Editing an antibody Fv against a Bacillaceae general stress protein

A loop tryptophan is the most distinctive residue of the site on this target, a general stress protein from Bacillaceae. Both chains of the starting antibody Fv touch it.

Target sequence: MSLIQLQNEQDWNLVKEQKKRLIIMKNSTTCPVSHEAFKEYQKFASENEEETLYYLNVQDSRPLSNLIADQTGVKHESPQVLIFEDDTVVWHDSHWNITNKKLTQANEKTKA

Starting design: VH: QVQLVQSGGGLVKPGGSLRLSCAASGFTEDEELDSWIRQAPGKGLEWVSDIIGDGGSKEYADFVKGRLTISRDNVKNSMYLHMNSLRVEDTAVYYCARYTDDRQVWGQGTLVTVSA VL: EIVMTQSPGTLSLSPGETATLSCRASQMDEENWVAWYQQRRGQAPRLLIYGASNRATDTPDRFRGSGSGTDFILTISRLEPEDFAVYYCQYYYNLTWTFGQGTKLEIK

The two are predicted to dock like this:
């Protein structure tokens, strides 16, 4: 299982072309709430080896972060996790709601 | 250019109420964790409360016991601390703070004095 | 609950010297969010270090954070007059903030 950082629109377009299902986190490197959420995301990744998980750091990739909000109509937040199926957001959550438990439940629910 | 400007403090008797205000300006960042921290005269810093996102999620220190409540008005870009049933030990300078993607900013502090 | 204990309580030094301030968490061996704040007399606190070792915006290079687990250090090299202030460490865990009691750095 790997966590792959996306940096720009080119990275994002390549992943969307290659993957039917995507999970991505918008992470903030300077915020303790995002720090805790990222630890939960890493734990989720270690427990779901069949998934390749993506993230961006808002400080490094703000244009990409805004592009995702524009493309999806989901208000930008950080930390935020979005699950895509066929280029459509099927689940998202933010802030203190990003836990391994909720990510696991969302992953199982959205695969059905 | 970014700043937090506080108001609403003062002298109040035990059992009284106050509302502290903290107005934000100049912020364009995405993540906003807003906090209240207090400092009794000659003492250290003590966390009071947090509010995050669009204002739906809130956390409080144990000593608050429902007497102090945090709120946020995203249209006015302001946060508040609603203080009720005040006690002498609530006497402190109250600071608001905002944590964003790029920085942490503090207000100038507001003195609340609870005295018979 | 977690207690952050700072040492020493007061540190008396001269400009140009190096200050070493310690902060110990009462528990937790895993990676934790730790921050350091400076508070000059009559002013609000100012974030210096976040995530144990990252300098906040506008924090001079002479401020260095280090440590892990339960033991954290703030080092201030070549002390300037404006560095004589009170320093607080702060720990974020399980949705709560915990501050140390502070270290006063005073001019000798």
């Amino acid at each position: 299982m790997s966590l792959i950082q996306l940096q720009n629109e080119q990275d994002w377009n390549l992943v969307k072309e290659q993957k039917k299902r995507l999970i991505i986190m918008k992470n903030s490197t300077t915020c303790p709430v995002s720090h805790e959420a990222f630890k939960e995301y890493q734990k989720f990744a270690s427990e779901n080896e069949e998934e390749t998980l993506y993230y961006l750091n808002v400080q490094d990739s703000r244009p990409l972060s805004n592009l995702i909000a524009d493309q999806t109509g989901v208000k930008h937040e950080s930390p935020q996790v979005l699950i895509f199926e066929d280029d459509t957001v099927v689940w998202h959550d933010s802030h203190w709601n990003i836990t391994n438990k909720k990510l696991t439940q969302a992953n199982e629910k959205t695969k059905a | 250019q970014v700043q937090l400007v506080q108001s609403g403090g003062g002298l109040v008797k035990p059992g009284g109420s106050l509302r502290l205000s903290c107005a934000a300006s100049g912020f364009t960042e995405d993540e906003e964790l807003d906090s209240w921290i207090r400092q009794a005269p000659g003492k250290g810093l003590e966390w009071v409360s947090d509010i995050i996102g669009d204002g739906g999620s809130k956390e409080y220190a144990d000593f608050v016991k429902g007497r102090l409540t945090i709120s946020r008005d995203n249209v006015k870009n302001s946060m508040y601390l609603h203080m009720n049933s005040l006690r002498v030990e609530d006497t402190a300078v109250y600071y608001c703070a905002r944590y964003t993607d790029d920085r942490q900013v503090w207000g100038q502090g507001t003195l609340v004095t609870v005295s018979a | 609950e977690i207690v952050m204990t700072q040492s020493p309580g007061t540190l008396s030094l001269s400009p140009g010297e190096t200050a070493t301030l310690s902060c110990r968490a009462s528990q937790m061996d895993e990676e934790n969010w730790v921050a350091w704040y400076q508070q000059r007399r009559g002013q609000a606190p100012r974030l210096l270090i976040y995530g144990a070792s990252n300098r906040a915006t506008d924090t001079p290079d002479r401020f260095r954070g280090s440590g892990s687990g339960t033991d954290f250090i703030l080092t201030i090299s070549r002390l300037e007059p404006e560095d004589f202030a009170v320093y607080y460490c702060q720990y974020y865990y399980n949705l709560t903030w915990t501050f140390g009691q502070g270290t006063k750095l005073e001019i000798k």

All structures and binding outcomes here are computational estimates, with no measurement behind them. Numbering runs sequentially along each chain. Binder residues carry the prefix VH or VL, and unprefixed residues belong to the target.

Trial 1. VH D54I replaces a CDR-H2 aspartate that has no consistent target contact. The result is a predicted loss against the parent sequence. The variant cannot be placed reliably on the target, so contacts offer no explanation.

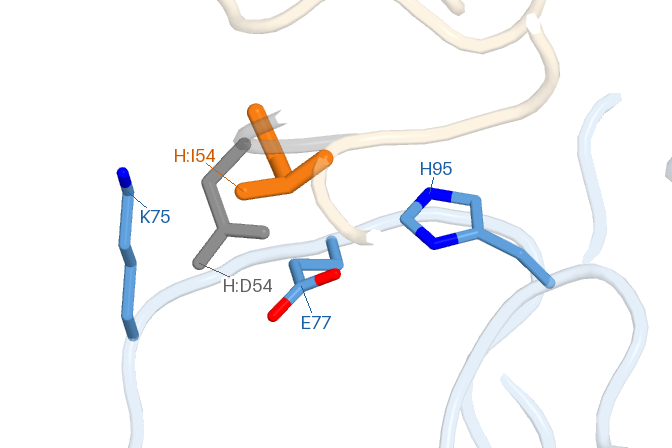
VH D54I, with the old side chain in gray, the new one in orange, and target Lys75, Glu77 and His95 in blue. In every panel, a dashed line is a polar contact in that particular model; only those that persist from model to model count as bonds in the text.

Trial 2. VH D54V puts a smaller branched side chain in place of the same unengaged aspartate. It ranks lower, again without a dependable model of the complex. The two trials suggest that a purely hydrophobic side chain suits this position poorly.

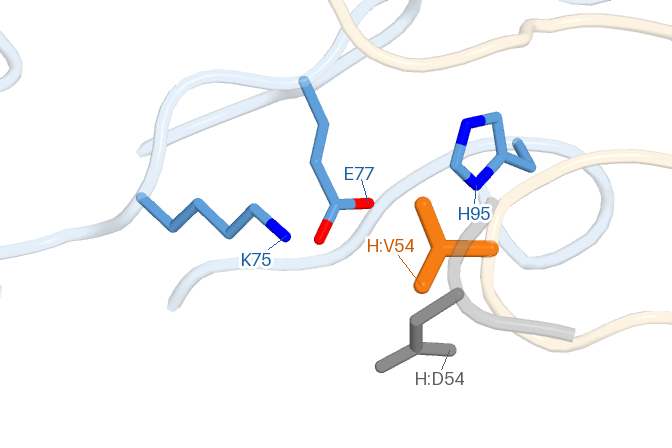
VH D54V with target Lys75, Glu77 and His95.

Trial 3. VH D30S, D54N and D101E alter three aspartates. VH Asp30 grazes His76, and VH Asp54 has no steady partner. In CDR-H3, VH Asp101 forms a salt bridge with Arg62, touches Val58, and hydrogen-bonds to Ser78 and, through its backbone, Thr30 and Gln59. The combination is a predicted gain and becomes the parent sequence. VH Ser30 meets Glu77 and bonds to the Ser78 backbone, while VH Asn54 brushes Glu77 and His95. VH Glu101 keeps the salt bridge and adds bonds to His76 and Ser28. Longer reach and less negative charge near Glu77 may both help, but no edit is isolated.

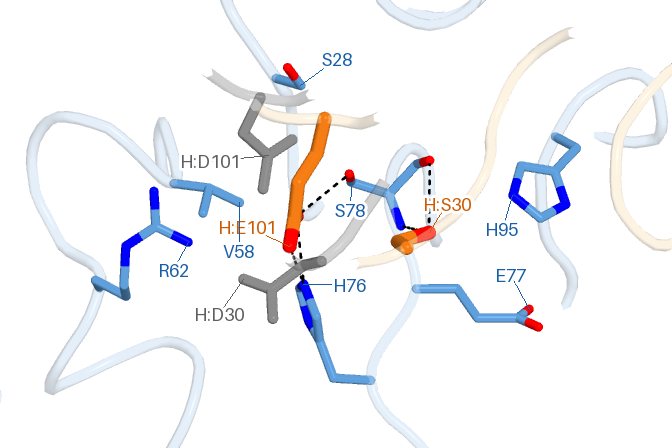
VH D101E and D30S with target residues including Arg62, His76, Glu77 and Ser78.

Trial 4. VH I52M, N54V and Y99M change an isoleucine lying against His95 and Trp96, the asparagine near Glu77 and His95, and a tyrosine covering Cys31 and Pro32. The variant scores below the parent sequence. VH Met52 adds Val33 and VH Val54 rests on His95, but VH Met99 retains only Pro32. Losing the aromatic ring or the polar amide may outweigh the added contacts.

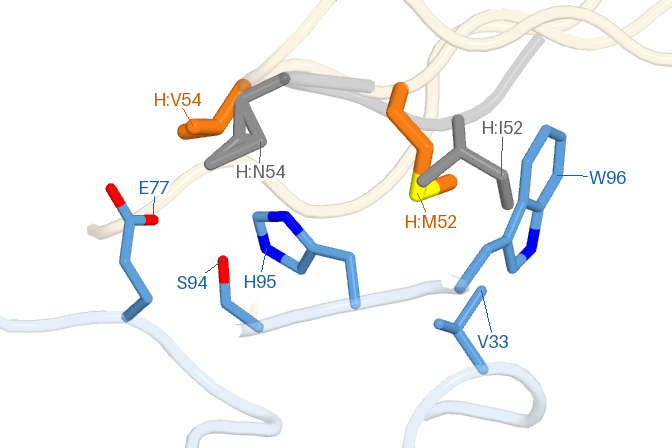
VH I52M and N54V with target Val33, Glu77, Ser94, His95 and Trp96.

Trial 5. VH I52T shortens the CDR-H2 side chain that contacts His95 and Trp96. The edit is computed to be favorable and is carried forward. Threonine keeps both partners, and VH Leu33, VH Asp50 and VH Glu59 now also reach Trp96. A smaller residue plausibly lets its neighbors close around the indole ring.

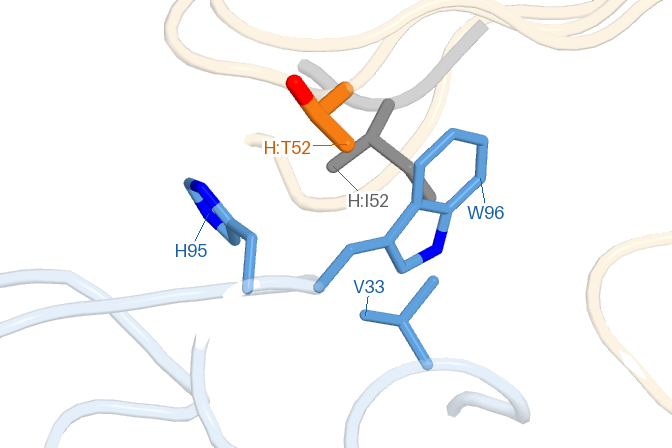
VH I52T with target Val33, His95 and Trp96.

Trial 6. VH S30G, L33I and S57P are made together. VH Ser30 contacts Glu77 and the Ser78 backbone, VH Leu33 touches Val33 and Trp96, and VH Ser57 also touches Trp96. By the model, this variant is less likely to bind. VH Ile33 and VH Pro57 preserve their contacts, whereas VH Gly30 only skims His76. The missing serine hydrogen bond is one possible cause, though the edits are not separated.

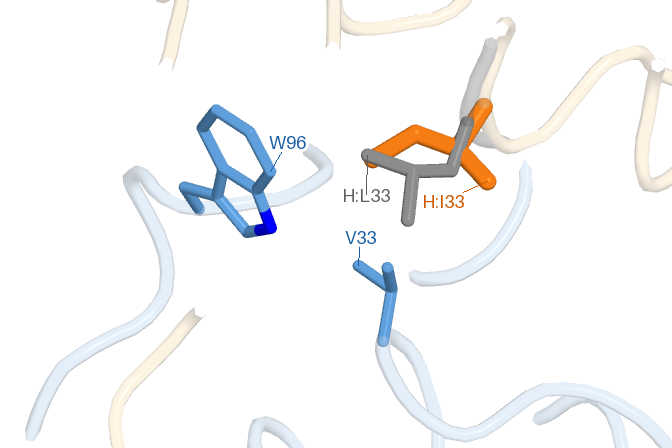
VH L33I with target Val33 and Trp96.

Trial 7. VH Y99W enlarges the CDR-H3 aromatic residue over Cys31 and Pro32. It ranks higher and enters the parent sequence. The tryptophan extends to Thr30, while VL Trp33 gives up Thr30 and Cys31, and VH Glu101 loses its bond to Thr30. One broad ring probably covers this stretch better than the earlier shared arrangement.

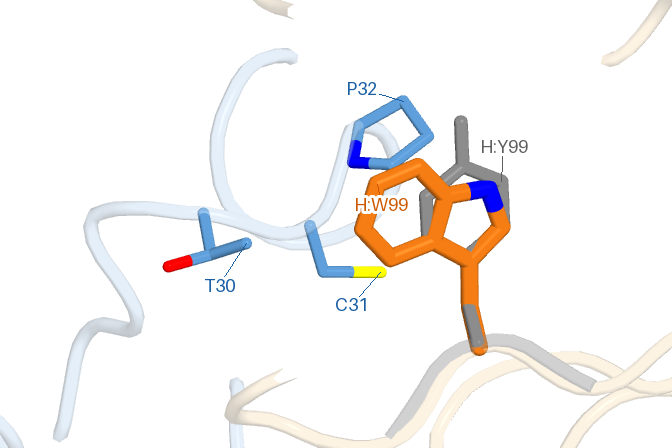
VH Y99W with target Thr30, Cys31 and Pro32.

Trial 8. VH T52Y puts an aromatic ring where threonine meets His95 and Trp96. A large predicted loss follows. The tyrosine touches Val33 and Trp96 but leaves His95. VH Leu33 and VH Asp50 part from Trp96, and VH Asn54 loses a hydrogen bond to His95. The ring appears too bulky for this space.

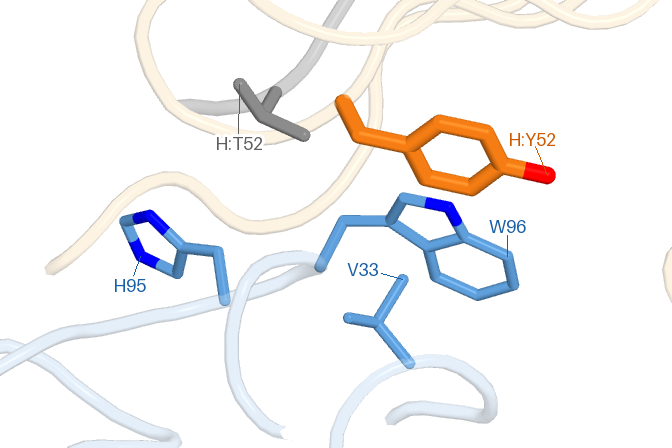
VH T52Y with target Val33, His95 and Trp96.

Trial 9. VH L33A, VH E101R and VL N32Q replace the leucine against Val33 and Trp96, the glutamate paired with Arg62, and an asparagine in marginal contact with His35. The variant scores far below the parent sequence and yields no reliable bound arrangement. Repulsion from Arg62 and a gap beside Trp96 are reasonable suspects, but no modelled contacts confirm either.

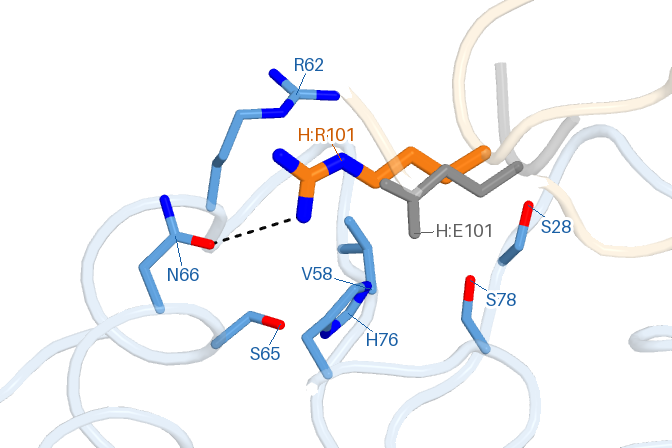
VH E101R with target residues including Ser28, Val58, Arg62, His76 and Ser78.

Trial 10. VH G53S adds a side chain to a CDR-H2 glycine at the edge of His95. This is computed to be unfavorable. Serine makes no closer contact, while VH Glu31 and VH Asn54 lose hydrogen bonds to His95, and VH Glu32 loses one to the Ser34 backbone. Glycine may permit a loop shape that aligns these neighbors.

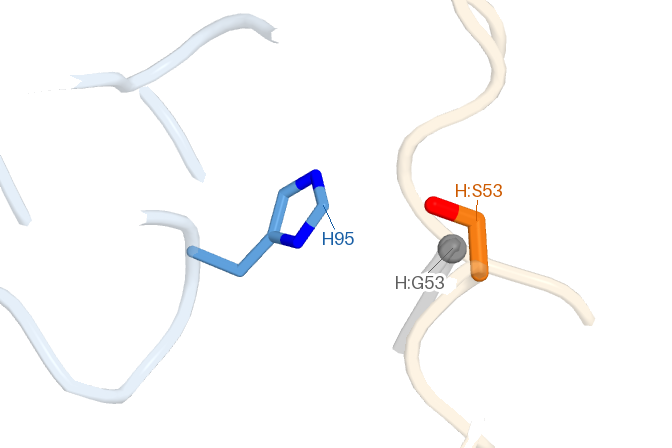
VH G53S with target His95.

Trial 11. VH T52Y is combined with VL Y50R and VL Y92R. VH Thr52 contacts His95 and Trp96, framework VL Tyr50 touches Thr30, and VL Tyr92 lies along Pro32 and Glu36 while bonding to Trp96. The set ranks far lower. VL Arg50 bonds to the Thr29 backbone, and VL Arg92 forms a salt bridge with Glu36 but leaves Pro32 and Trp96. VH Tyr52 again seems to displace its neighbors from Trp96, and the new polar contacts do not compensate.

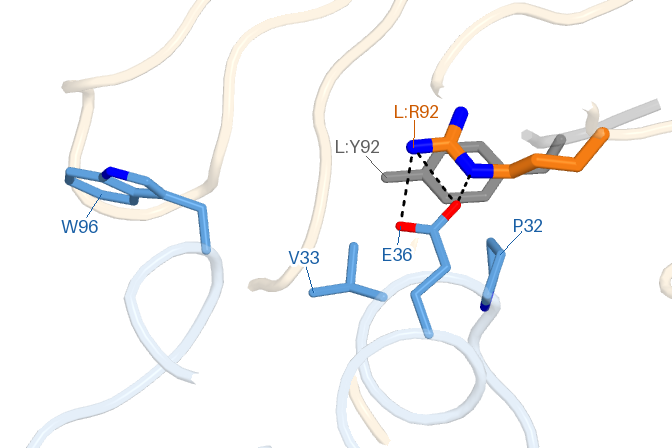
VL Y92R with target Pro32, Val33, Glu36 and Trp96.

Trial 12. VH E101D, VL Y92R and VL L95W change the glutamate linking Arg62, His76 and Ser78, the tyrosine spanning Pro32, Glu36 and Trp96, and a CDR-L3 leucine against Trp96. The model finds this variant much less likely to bind. VH Asp101 keeps Arg62 and His76 but misses Ser78, VL Arg92 engages only Glu36, and VL Trp95 stays on Trp96. VH Asp50 and VH Glu59 lose Trp96. Shorter reach and disturbed packing around the target tryptophan could both contribute.

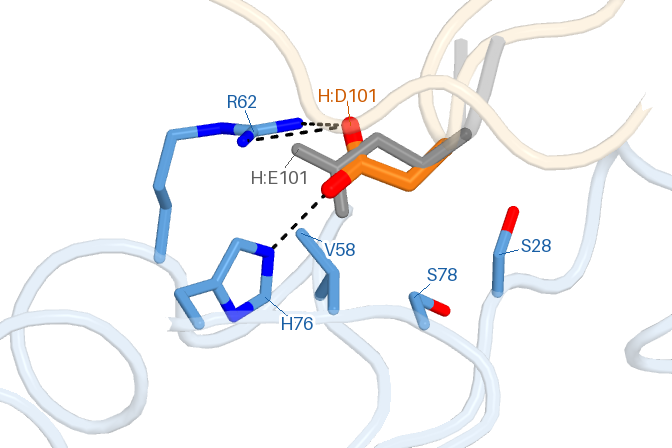
VH E101D with target Ser28, Val58, Arg62, His76 and Ser78.

Trial 13. VH E31V, G56R and E59N replace a glutamate whose backbone bonds to His95, a glycine without a regular partner, and a glutamate against Trp96. The variant scores above the parent sequence and replaces it. VH Arg56 forms a salt bridge with Asp93, while VH Val31 and VH Asn59 only graze His95 and Trp96, respectively. The new ion pair and the removal of two acids may suit a surface bearing Asp93 and Glu77, but their shares are unresolved.

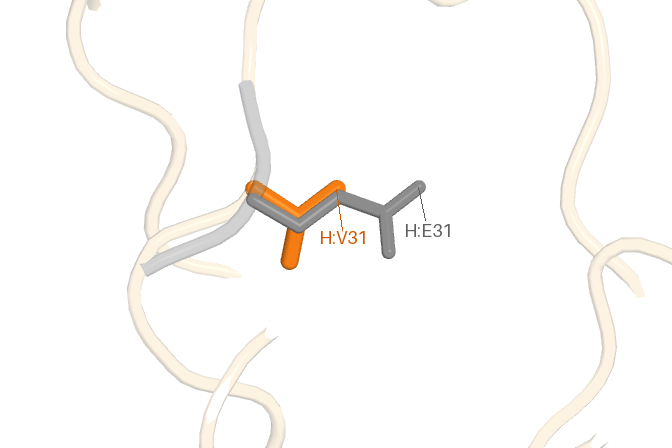
VH E31V, with no target residue near enough to be drawn.

Trial 14. VH N54D restores the original aspartate where asparagine now hydrogen-bonds to Glu77 and His95. The outcome is a predicted loss. Aspartate keeps the His95 bond but places its negative charge beside Glu77. The two side chains are similar in size, so repulsion and the loss of a hydrogen-bond donor are the likely causes.

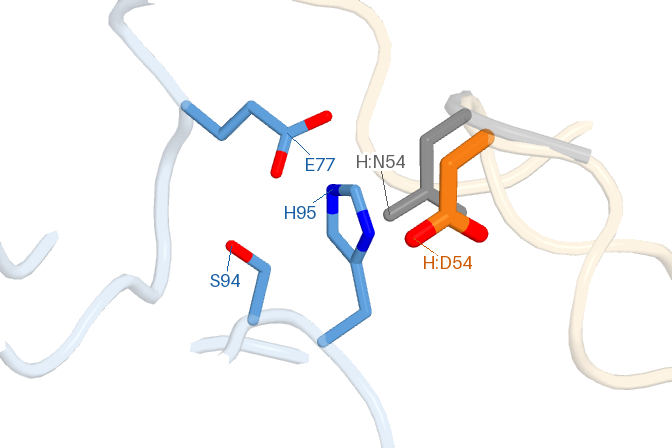
VH N54D with target Glu77, Ser94 and His95.

Trial 15. VH E101H replaces the glutamate that pairs with Arg62, touches Val58 and bonds to Ser28, Gln59, His76 and Ser78. The edit is computed to be strongly unfavorable. Histidine retains Val58 and Gln59, but offers Arg62 only a hydrogen bond and loses Ser28, His76 and Ser78. This polar cluster appears to need a carboxylate.

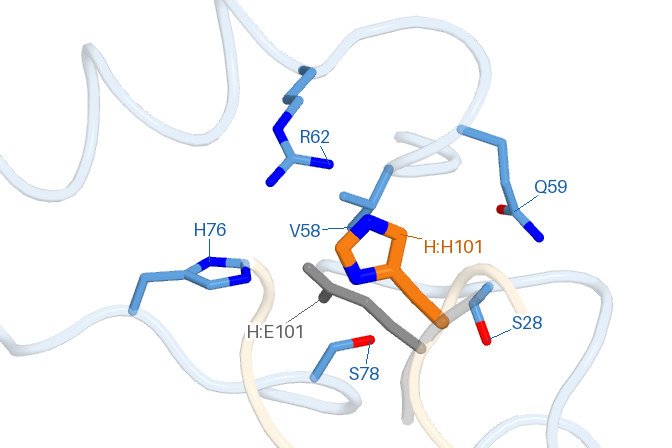
VH E101H with target Ser28, Val58, Gln59, Arg62, His76 and Ser78.

The best design overall comes from trial 13. It carries VH D30S, E31V, I52T, D54N, G56R, E59N, Y99W and D101E, with VL unchanged. It ranks far higher than the start, and its interface is predicted with confidence.

Final design: VH: QVQLVQSGGGLVKPGGSLRLSCAASGFTESVELDSWIRQAPGKGLEWVSDITGNGRSKNYADFVKGRLTISRDNVKNSMYLHMNSLRVEDTAVYYCARWTEDRQVWGQGTLVTVSA VL: EIVMTQSPGTLSLSPGETATLSCRASQMDEENWVAWYQQRRGQAPRLLIYGASNRATDTPDRFRGSGSGTDFILTISRLEPEDFAVYYCQYYYNLTWTFGQGTKLEIK

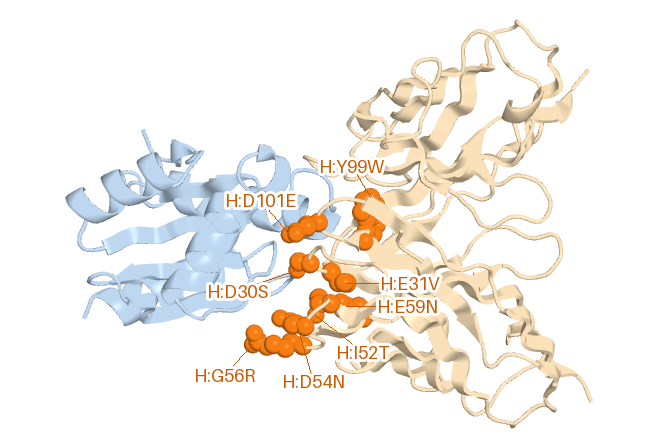
The final complex, with the target in pale blue, the binder in pale orange, and side chains that differ from the start as orange spheres.

The predictions favor a binder that meets Arg62 with acids: VH Asp102 and, especially, VH Glu101, which also reaches His76 and Ser78. VH Glu32 adds hydrogen bonds to Ser34 and Ser78. The stretch from Thr30 to Pro32 suits broad aromatic cover from VH Trp99, supported by VL Trp33, VL Tyr50 and VL Trp97. Around the target's Trp96, the preferred arrangement has a compact VH Thr52 alongside VH Leu33, VL Tyr92 and VL Leu95. In CDR-H2, the predictions also favor VH Gly53 and the neutral amide of VH Asn54 beside Glu77. VH Ser30 near Ser78 and VH Arg56 opposite Asp93 are supported only as parts of combined edits.

The predictions disfavor a bulky ring at VH 52, serine at VH 53, acidic or branched hydrophobic residues at VH 54, and loss of the carboxylate at VH 101. Arginine at VL 92 appears only in combinations that rank far lower, so its salt bridge to Glu36 is no assurance of a predicted gain.